Scientist: An exposed tryptophan stands out at this site on nucleoside 2-deoxyribosyltransferase from Pseudomonadota. The target sequence is: MSEQQRKPVVFIAGPMTGYHNFNREEFNAEARILEDRGFTVLNPAILPDGLRHDQYLQITLAMLAQADAVFLLNGWENSVGATREFDRADELGLLFLYQDWESVSIAVLRKRNPVVEVNHA

The 65-residue minibinder starts as: SIEEVALEKAKGASPGFAELIAMAYKNKLMKLVIEGKISLTPEEIEEKYRSALEKIEEVIRESNQ

Co-folded model of the target and the binder:
Amino acid sequence: MSEQQRKPVVFIAGPMTGYHNFNREEFNAEARILEDRGFTVLNPAILPDGLRHDQYLQITLAMLAQADAVFLLNGWENSVGATREFDRADELGLLFLYQDWESVSIAVLRKRNPVVEVNHA
Amino acid sequence: SIEEVALEKAKGASPGFAELIAMAYKNKLMKLVIEGKISLTPEEIEEKYRSALEKIEEVIRESNQ
Repeated sequence: MSEQQRKPVVFIAGPMTGYHNFNREEFNAEARILEDRGFTVLNPAILPDGLRHDQYLQITLAMLAQADAVFLLNGWENSVGATREFDRADELGLLFLYQDWESVSIAVLRKRNPVVEVNHA
Repeated sequence: SIEEVALEKAKGASPGFAELIAMAYKNKLMKLVIEGKISLTPEEIEEKYRSALEKIEEVIRESNQ
């Protein structure tokens, strides 16, 4: 596709570990909504089980690096991976989308200090 | 302003980016409200989103002529 005709690319970030079915239903639901709006979606929930945490993170950071925007699911603050992706997206200058007011409120808490565990207990 | 930033991002963008840029602008308004830097109701935020989307679409059209 030419640069002028390409669809925007959106990466979905959110909590997986500790959630029912690794939160795949929520990721997949949002991916469908975003696809219906005309975006190309990079959805971590398509990745198979069985990788190490560091392998997943390397893959998802590579997906993120190809995105125009990151979409933050509610609860993203509960995920080390999602908070790493949030901070990286900020470094890359990506557009930020939020599932709703809850996920925005968390971003405000982090402010200009992207590593929350470093800046407070 | 965050609207000016959104319009700048729209220059030369493909038509499919208008909605993405407008959604991001709306989320930035939400952040400013939560931070106490501006005071807008949810309805006013939606109105600003729709107004910005129209402006973004116009910038994209003009940039791609």

Colleague: Its second helix runs from the target's Pro8 and Phe39, across Leu95 and Leu97, to that tryptophan, Trp101. Every structure and binding outcome we discuss is computed rather than measured.

Scientist: Each trial mutates the baseline, the best binder so far. Will the target be bound less tightly after M30K?

Colleague: No, more tightly, by prediction, so M30K joins the baseline. Methionine and lysine both rest against the target's Trp101 and Val104. Lysine's long carbon chain can cover nonpolar surface, but the unchanged contacts don't explain the gain.

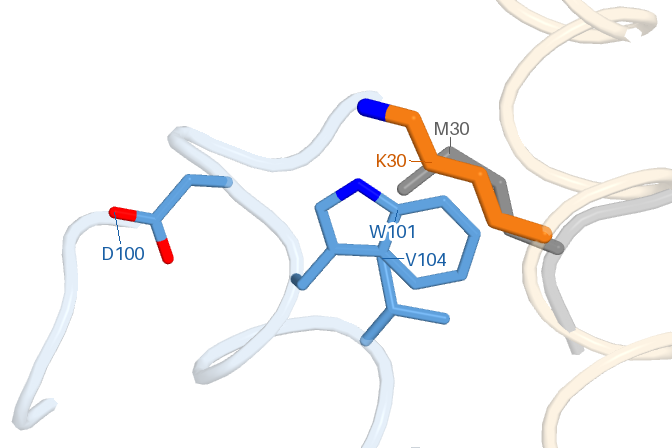
M30K beside target Asp100, Trp101 and Val104, with the old side chain gray, the new one orange and target residues blue. The close-ups each come from a single predicted structure, whose polar contacts are dashed; the text counts only contacts that most of the models share.

Scientist: With F17V and I34Q, would the complex be more or less stable?

Colleague: Far less stable, as modelled. The binder's Phe17 lies against target Pro8 and Asp68, and its Ile34 against Trp101, Val104, Ser105 and Val108. The variant cannot be placed reliably, so lost hydrophobic packing is only an inference.

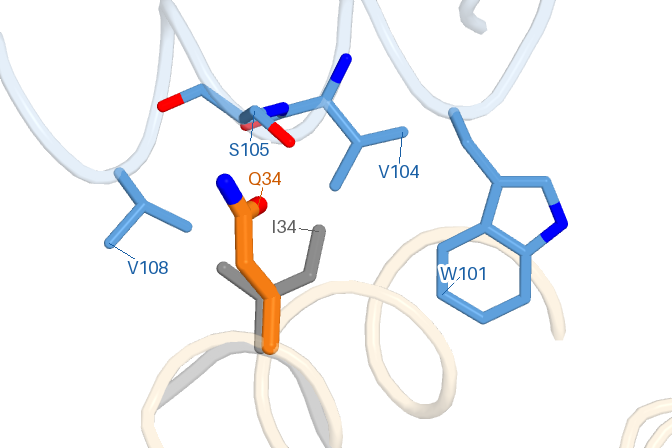
I34Q, laid onto the earlier pose, with target Trp101, Val104, Ser105 and Val108.

Scientist: Do S14N and K30F leave binding unchanged?

Colleague: No, predicted binding drops sharply. In the binder's loop, Ser14 hydrogen-bonds to the target's Gln4 backbone, whereas asparagine only grazes Gln5 and Arg6. Phe30 keeps lysine's partners, but binder Lys31 loses Val104 and Ile34 loses Trp101. Either mutation could be responsible.

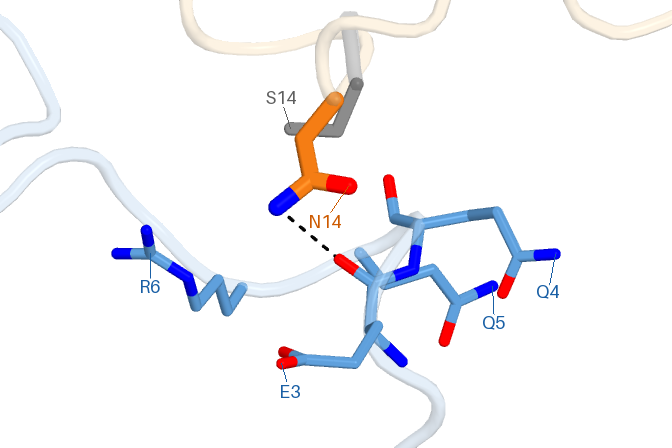
S14N with target Glu3, Gln4, Gln5 and Arg6.

Scientist: Does I21A with I34F help or hurt?

Colleague: It hurts badly in the prediction. Binder position 21 skims target Leu95 either way. Phe34 keeps Trp101 and Ser105 but trades Val104 and Val108 for Ile106 and Leu109. The binder shifts, perhaps to fit the ring, and despite new contacts elsewhere, its Phe17 leaves Pro8 and Asp68.

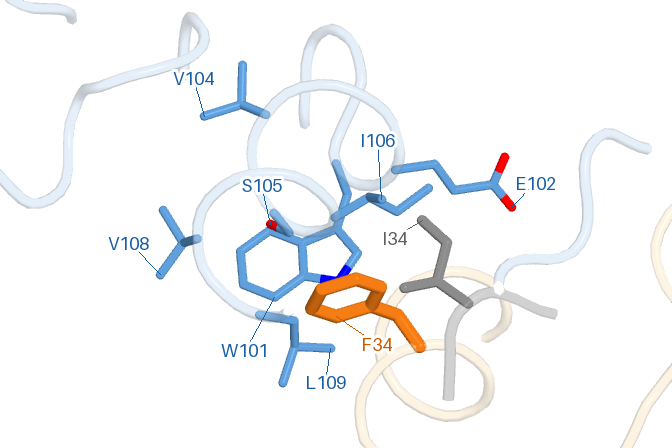
I34F amid target residues including Trp101, Val104, Ile106, Val108 and Leu109.

Scientist: Will E19I and E35L loosen the hold on the target?

Colleague: Yes, the expected hold is much looser. Binder Glu19 forms a salt bridge with target Arg37 and touches Phe39, while Glu35 meets Val108. Isoleucine cannot make that bridge, but with no dependable pose, the new contacts are unknown.

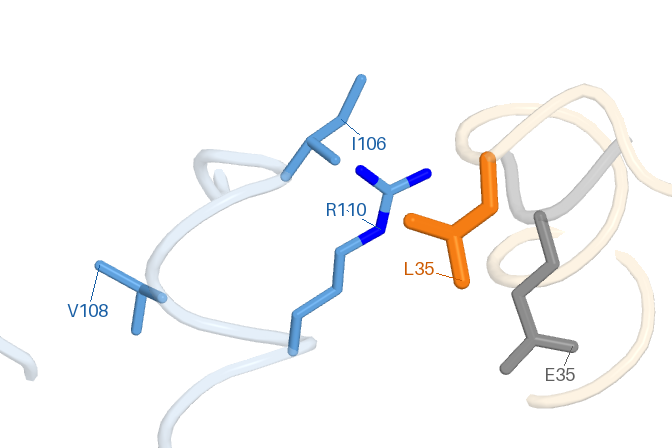
E35L with target Ile106, Val108 and Arg110.

Scientist: Would K30F and V33E make the complex more or less stable?

Colleague: Less stable, by prediction. Phe30 adds target Ser105 to lysine's partners, but Glu33 gives up valine's contact with Trp101, and binder Lys31 leaves Val104 and Val108. A carboxylate may suit the tryptophan's surface poorly, though its effect isn't isolated.

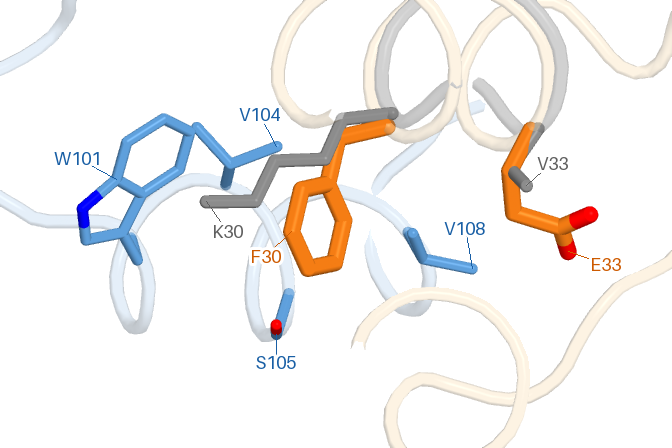
K30F and V33E, with the old binder laid onto the new pose, beside target Trp101, Val104, Ser105 and Val108.

Scientist: Is binding unchanged by E19L and N27Y?

Colleague: Yes, predicted binding is about the same, and the baseline stays. Leu19 loses the salt bridge but still touches target Arg37 and Phe39. Tyr27 keeps asparagine's contact with target Tyr98, bonds to its backbone and reaches Val104. Gains and losses may cancel.

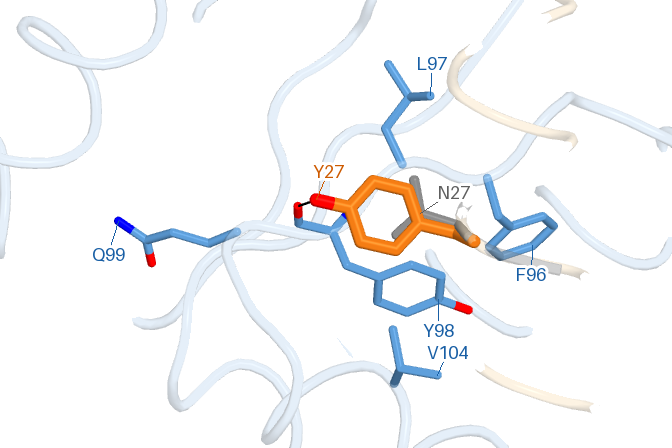
N27Y with target Phe96, Leu97, Tyr98, Gln99 and Val104.

Scientist: Do V5A and K31A help or hurt?

Colleague: They help predicted binding, and both carry forward. Binder position 5 has no lasting target contact either way. Lys31 lies on target Val104 and Val108, close to the positive Lys111. Alanine hardly reaches those valines, but removing repulsion may outweigh that.

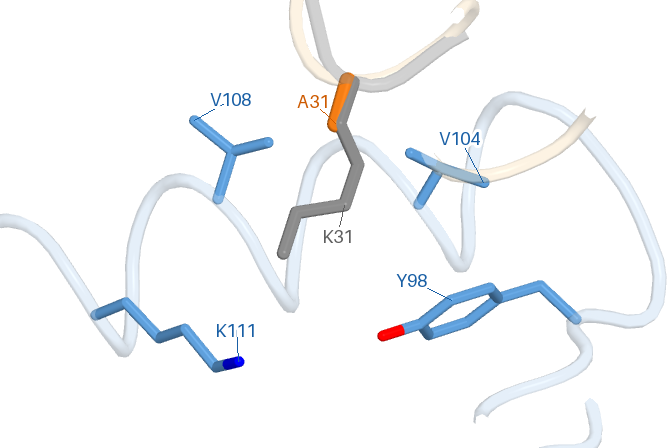
K31A with target Tyr98, Val104, Val108 and Lys111.

Scientist: Will the target be held less tightly after G16A and K30Y?

Colleague: Yes, far less tightly, as computed. Ala16 settles against target Pro8, which glycine only brushes, while Tyr30 keeps Trp101 but loses Val104. The binder's Glu19, Ile34 and Ile45 also lose contacts, suggesting that added bulk disturbs the fit.

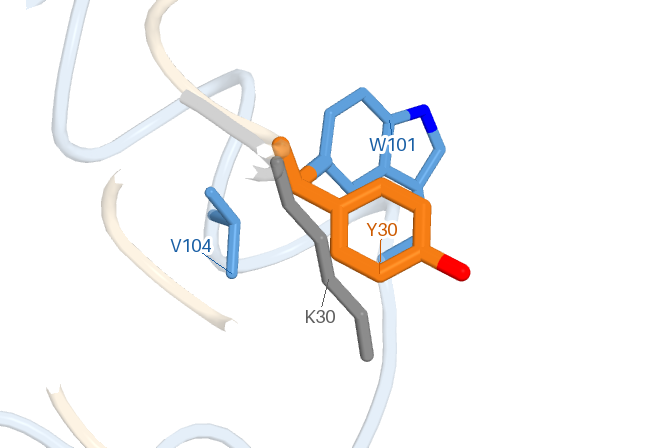
K30Y with target Trp101 and Val104.

Scientist: If A13K and A31E went in, would the complex be more or less stable?

Colleague: More stable in the prediction, making this the baseline. Loop position 13 has no steady target contact before or after. Unlike alanine, Glu31 sits firmly on target Val104 and Val108, hydrogen-bonds to Tyr98 and forms a salt bridge with Lys111. Matching that charge plausibly helps, though Lys13 may contribute.

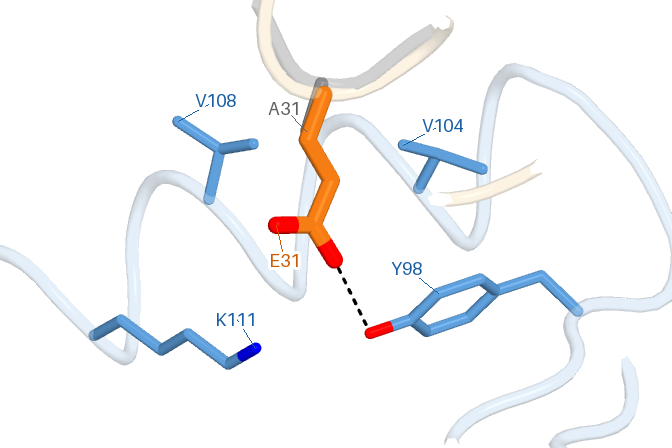
A31E with target Tyr98, Val104, Val108 and Lys111.

Scientist: Do A24Y and K30M leave binding unchanged?

Colleague: Yes, roughly, as modelled, so neither is kept. Tyr24 meets target Leu95 as alanine does, and Met30 retains Trp101 and Val104. Keeping the same nonpolar partners fits the result.

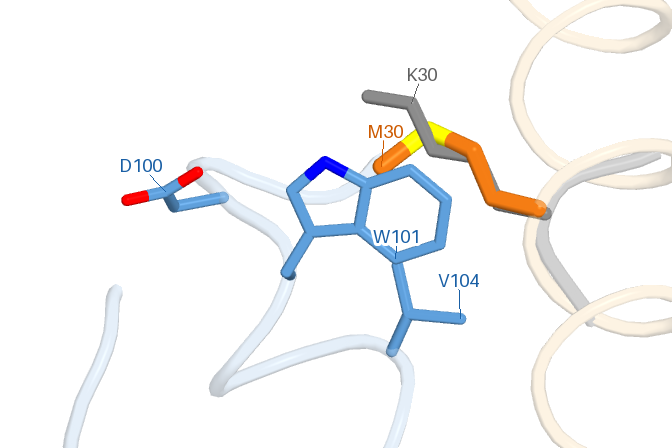
K30M with target Asp100, Trp101 and Val104.

Scientist: Does A24Q alone help or hurt?

Colleague: It greatly hurts predicted binding. Glutamine still touches target Leu95, but binder Glu31 loses its hydrogen bond to Tyr98. Since tyrosine is tolerated in the previous trial, a polar amide against leucine seems a likelier problem than size.

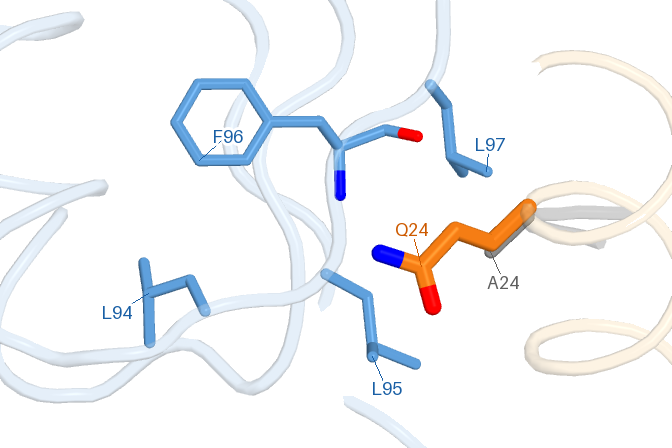
A24Q with target Leu94, Leu95, Phe96 and Leu97.

Scientist: Will binding be looser after F17S and E35R?

Colleague: Yes, much looser, by prediction. Phe17 covers target Arg6, Pro8 and Asp68, while serine scarcely reaches Pro8. Arg35 keeps glutamate's contact with Val108 but brings positive charge near target Arg112. Lost packing and repulsion may both count.

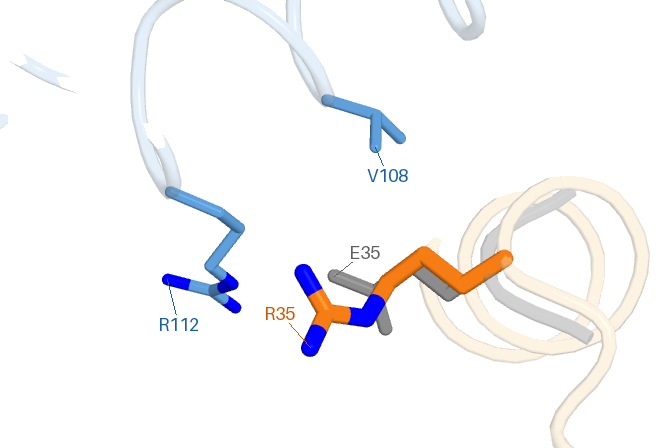
E35R with target Val108 and Arg112.

Scientist: Would I21V and E31D give a more or less stable complex?

Colleague: A far less stable one, as computed. Val21, like isoleucine, just grazes target Leu95. Asp31 keeps Val108 but loses Val104 and the bonds to Tyr98 and Lys111, presumably because it is shorter. Binder Leu20 also loses Pro8, and Ile34 loses Val108.

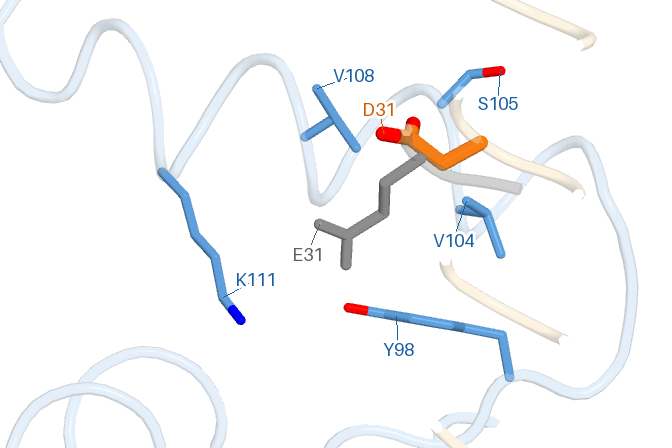
E31D with target Tyr98, Val104, Ser105, Val108 and Lys111.

Scientist: Does F17H leave binding unchanged?

Colleague: No, predicted binding goes down. Histidine keeps target Pro8 but loses Arg6 and Asp68, although binder Lys9 gains a hydrogen bond to the target's Gly93 backbone. The smaller, more polar ring probably covers this patch less well.

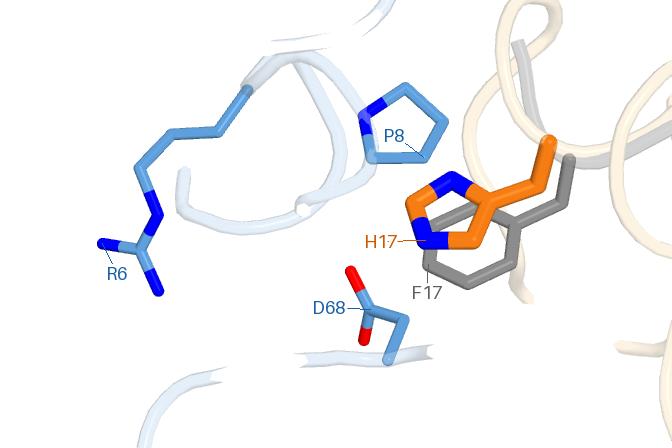
F17H with target Arg6, Pro8 and Asp68.

Scientist: Does K30M with E31A help or hurt?

Colleague: Neither, in the prediction, so the baseline stands. Met30 keeps lysine's partners, while Ala31 loses the bonds to target Tyr98 and Lys111 and only skims the valines. Binder Asn27 gains a hydrogen bond to Tyr98's backbone, which may compensate. Lys30 and Glu31 therefore don't look indispensable.

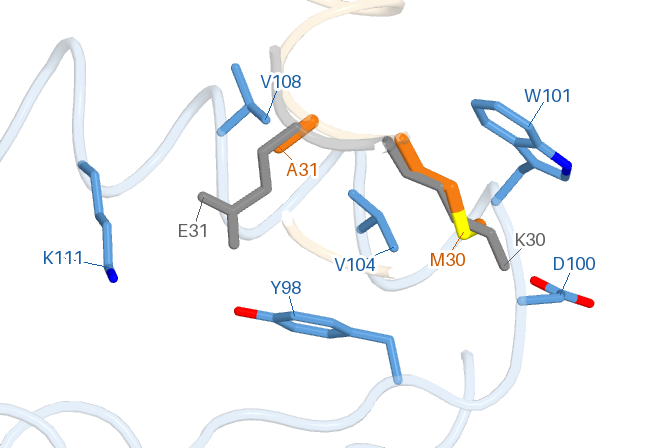
E31A and K30M with target Tyr98, Asp100, Trp101, Val104, Val108 and Lys111.

Scientist: Will the target be bound less tightly after E19S and L20F?

Colleague: Yes, far less tightly, as modelled. Binder Leu20 nestles among target Pro8, Phe39, Ala69, Leu95 and Leu97. Phenylalanine may overfill that pocket, and serine cannot replace Glu19's salt bridge to Arg37, but no reliable pose emerges to confirm either idea.

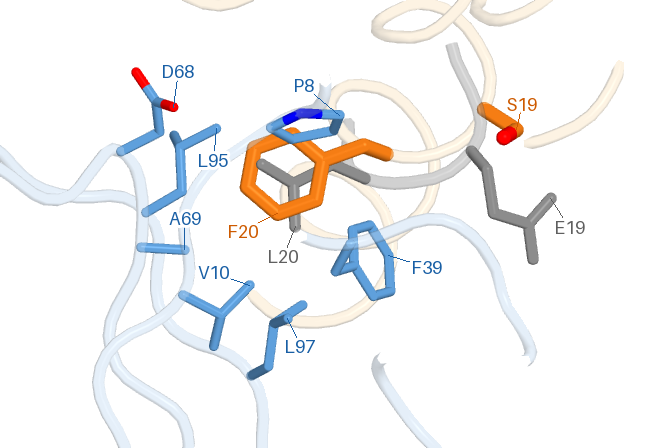
L20F and E19S with target Pro8, Val10, Phe39, Asp68, Ala69, Leu95 and Leu97.

Scientist: Which design comes out best overall?

Colleague: The one carrying V5A, A13K, M30K and K31E. Its predicted binding is far better than the starting design's, with a confidently modelled interface. Its sequence is: SIEEAALEKAKGKSPGFAELIAMAYKNKLKELVIEGKISLTPEEIEEKYRSALEKIEEVIRESNQ

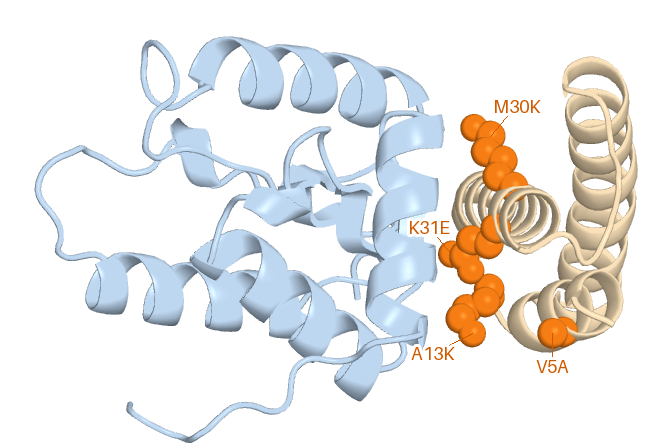
The final complex, with the target pale blue, the binder pale orange and side chains that differ from the start as orange spheres.

Scientist: So what does this target want from a binder?

Colleague: The predictions favor a helix with well-fitted hydrophobic side chains: Phe17 over target Pro8, Leu20 in the neighboring pocket, Met23 on Phe39 and Leu97, Ala24 on Leu95, and Val33 and Ile34 against Trp101. Around them, they favor binder Lys30 alongside that tryptophan and glutamates at 19 and 31 facing target Arg37 and Lys111, though each of these three is replaceable in some combination.

They disfavor glutamine at binder position 24 and histidine at 17. Less certainly, since the evidence comes from paired mutations, they argue against small residues at 17, aromatic rings at 20, 30 or 34, polar replacements at 33 or 34, the shorter aspartate at 31, and positive charge at 31 or 35, near the target's Lys111 and Arg112.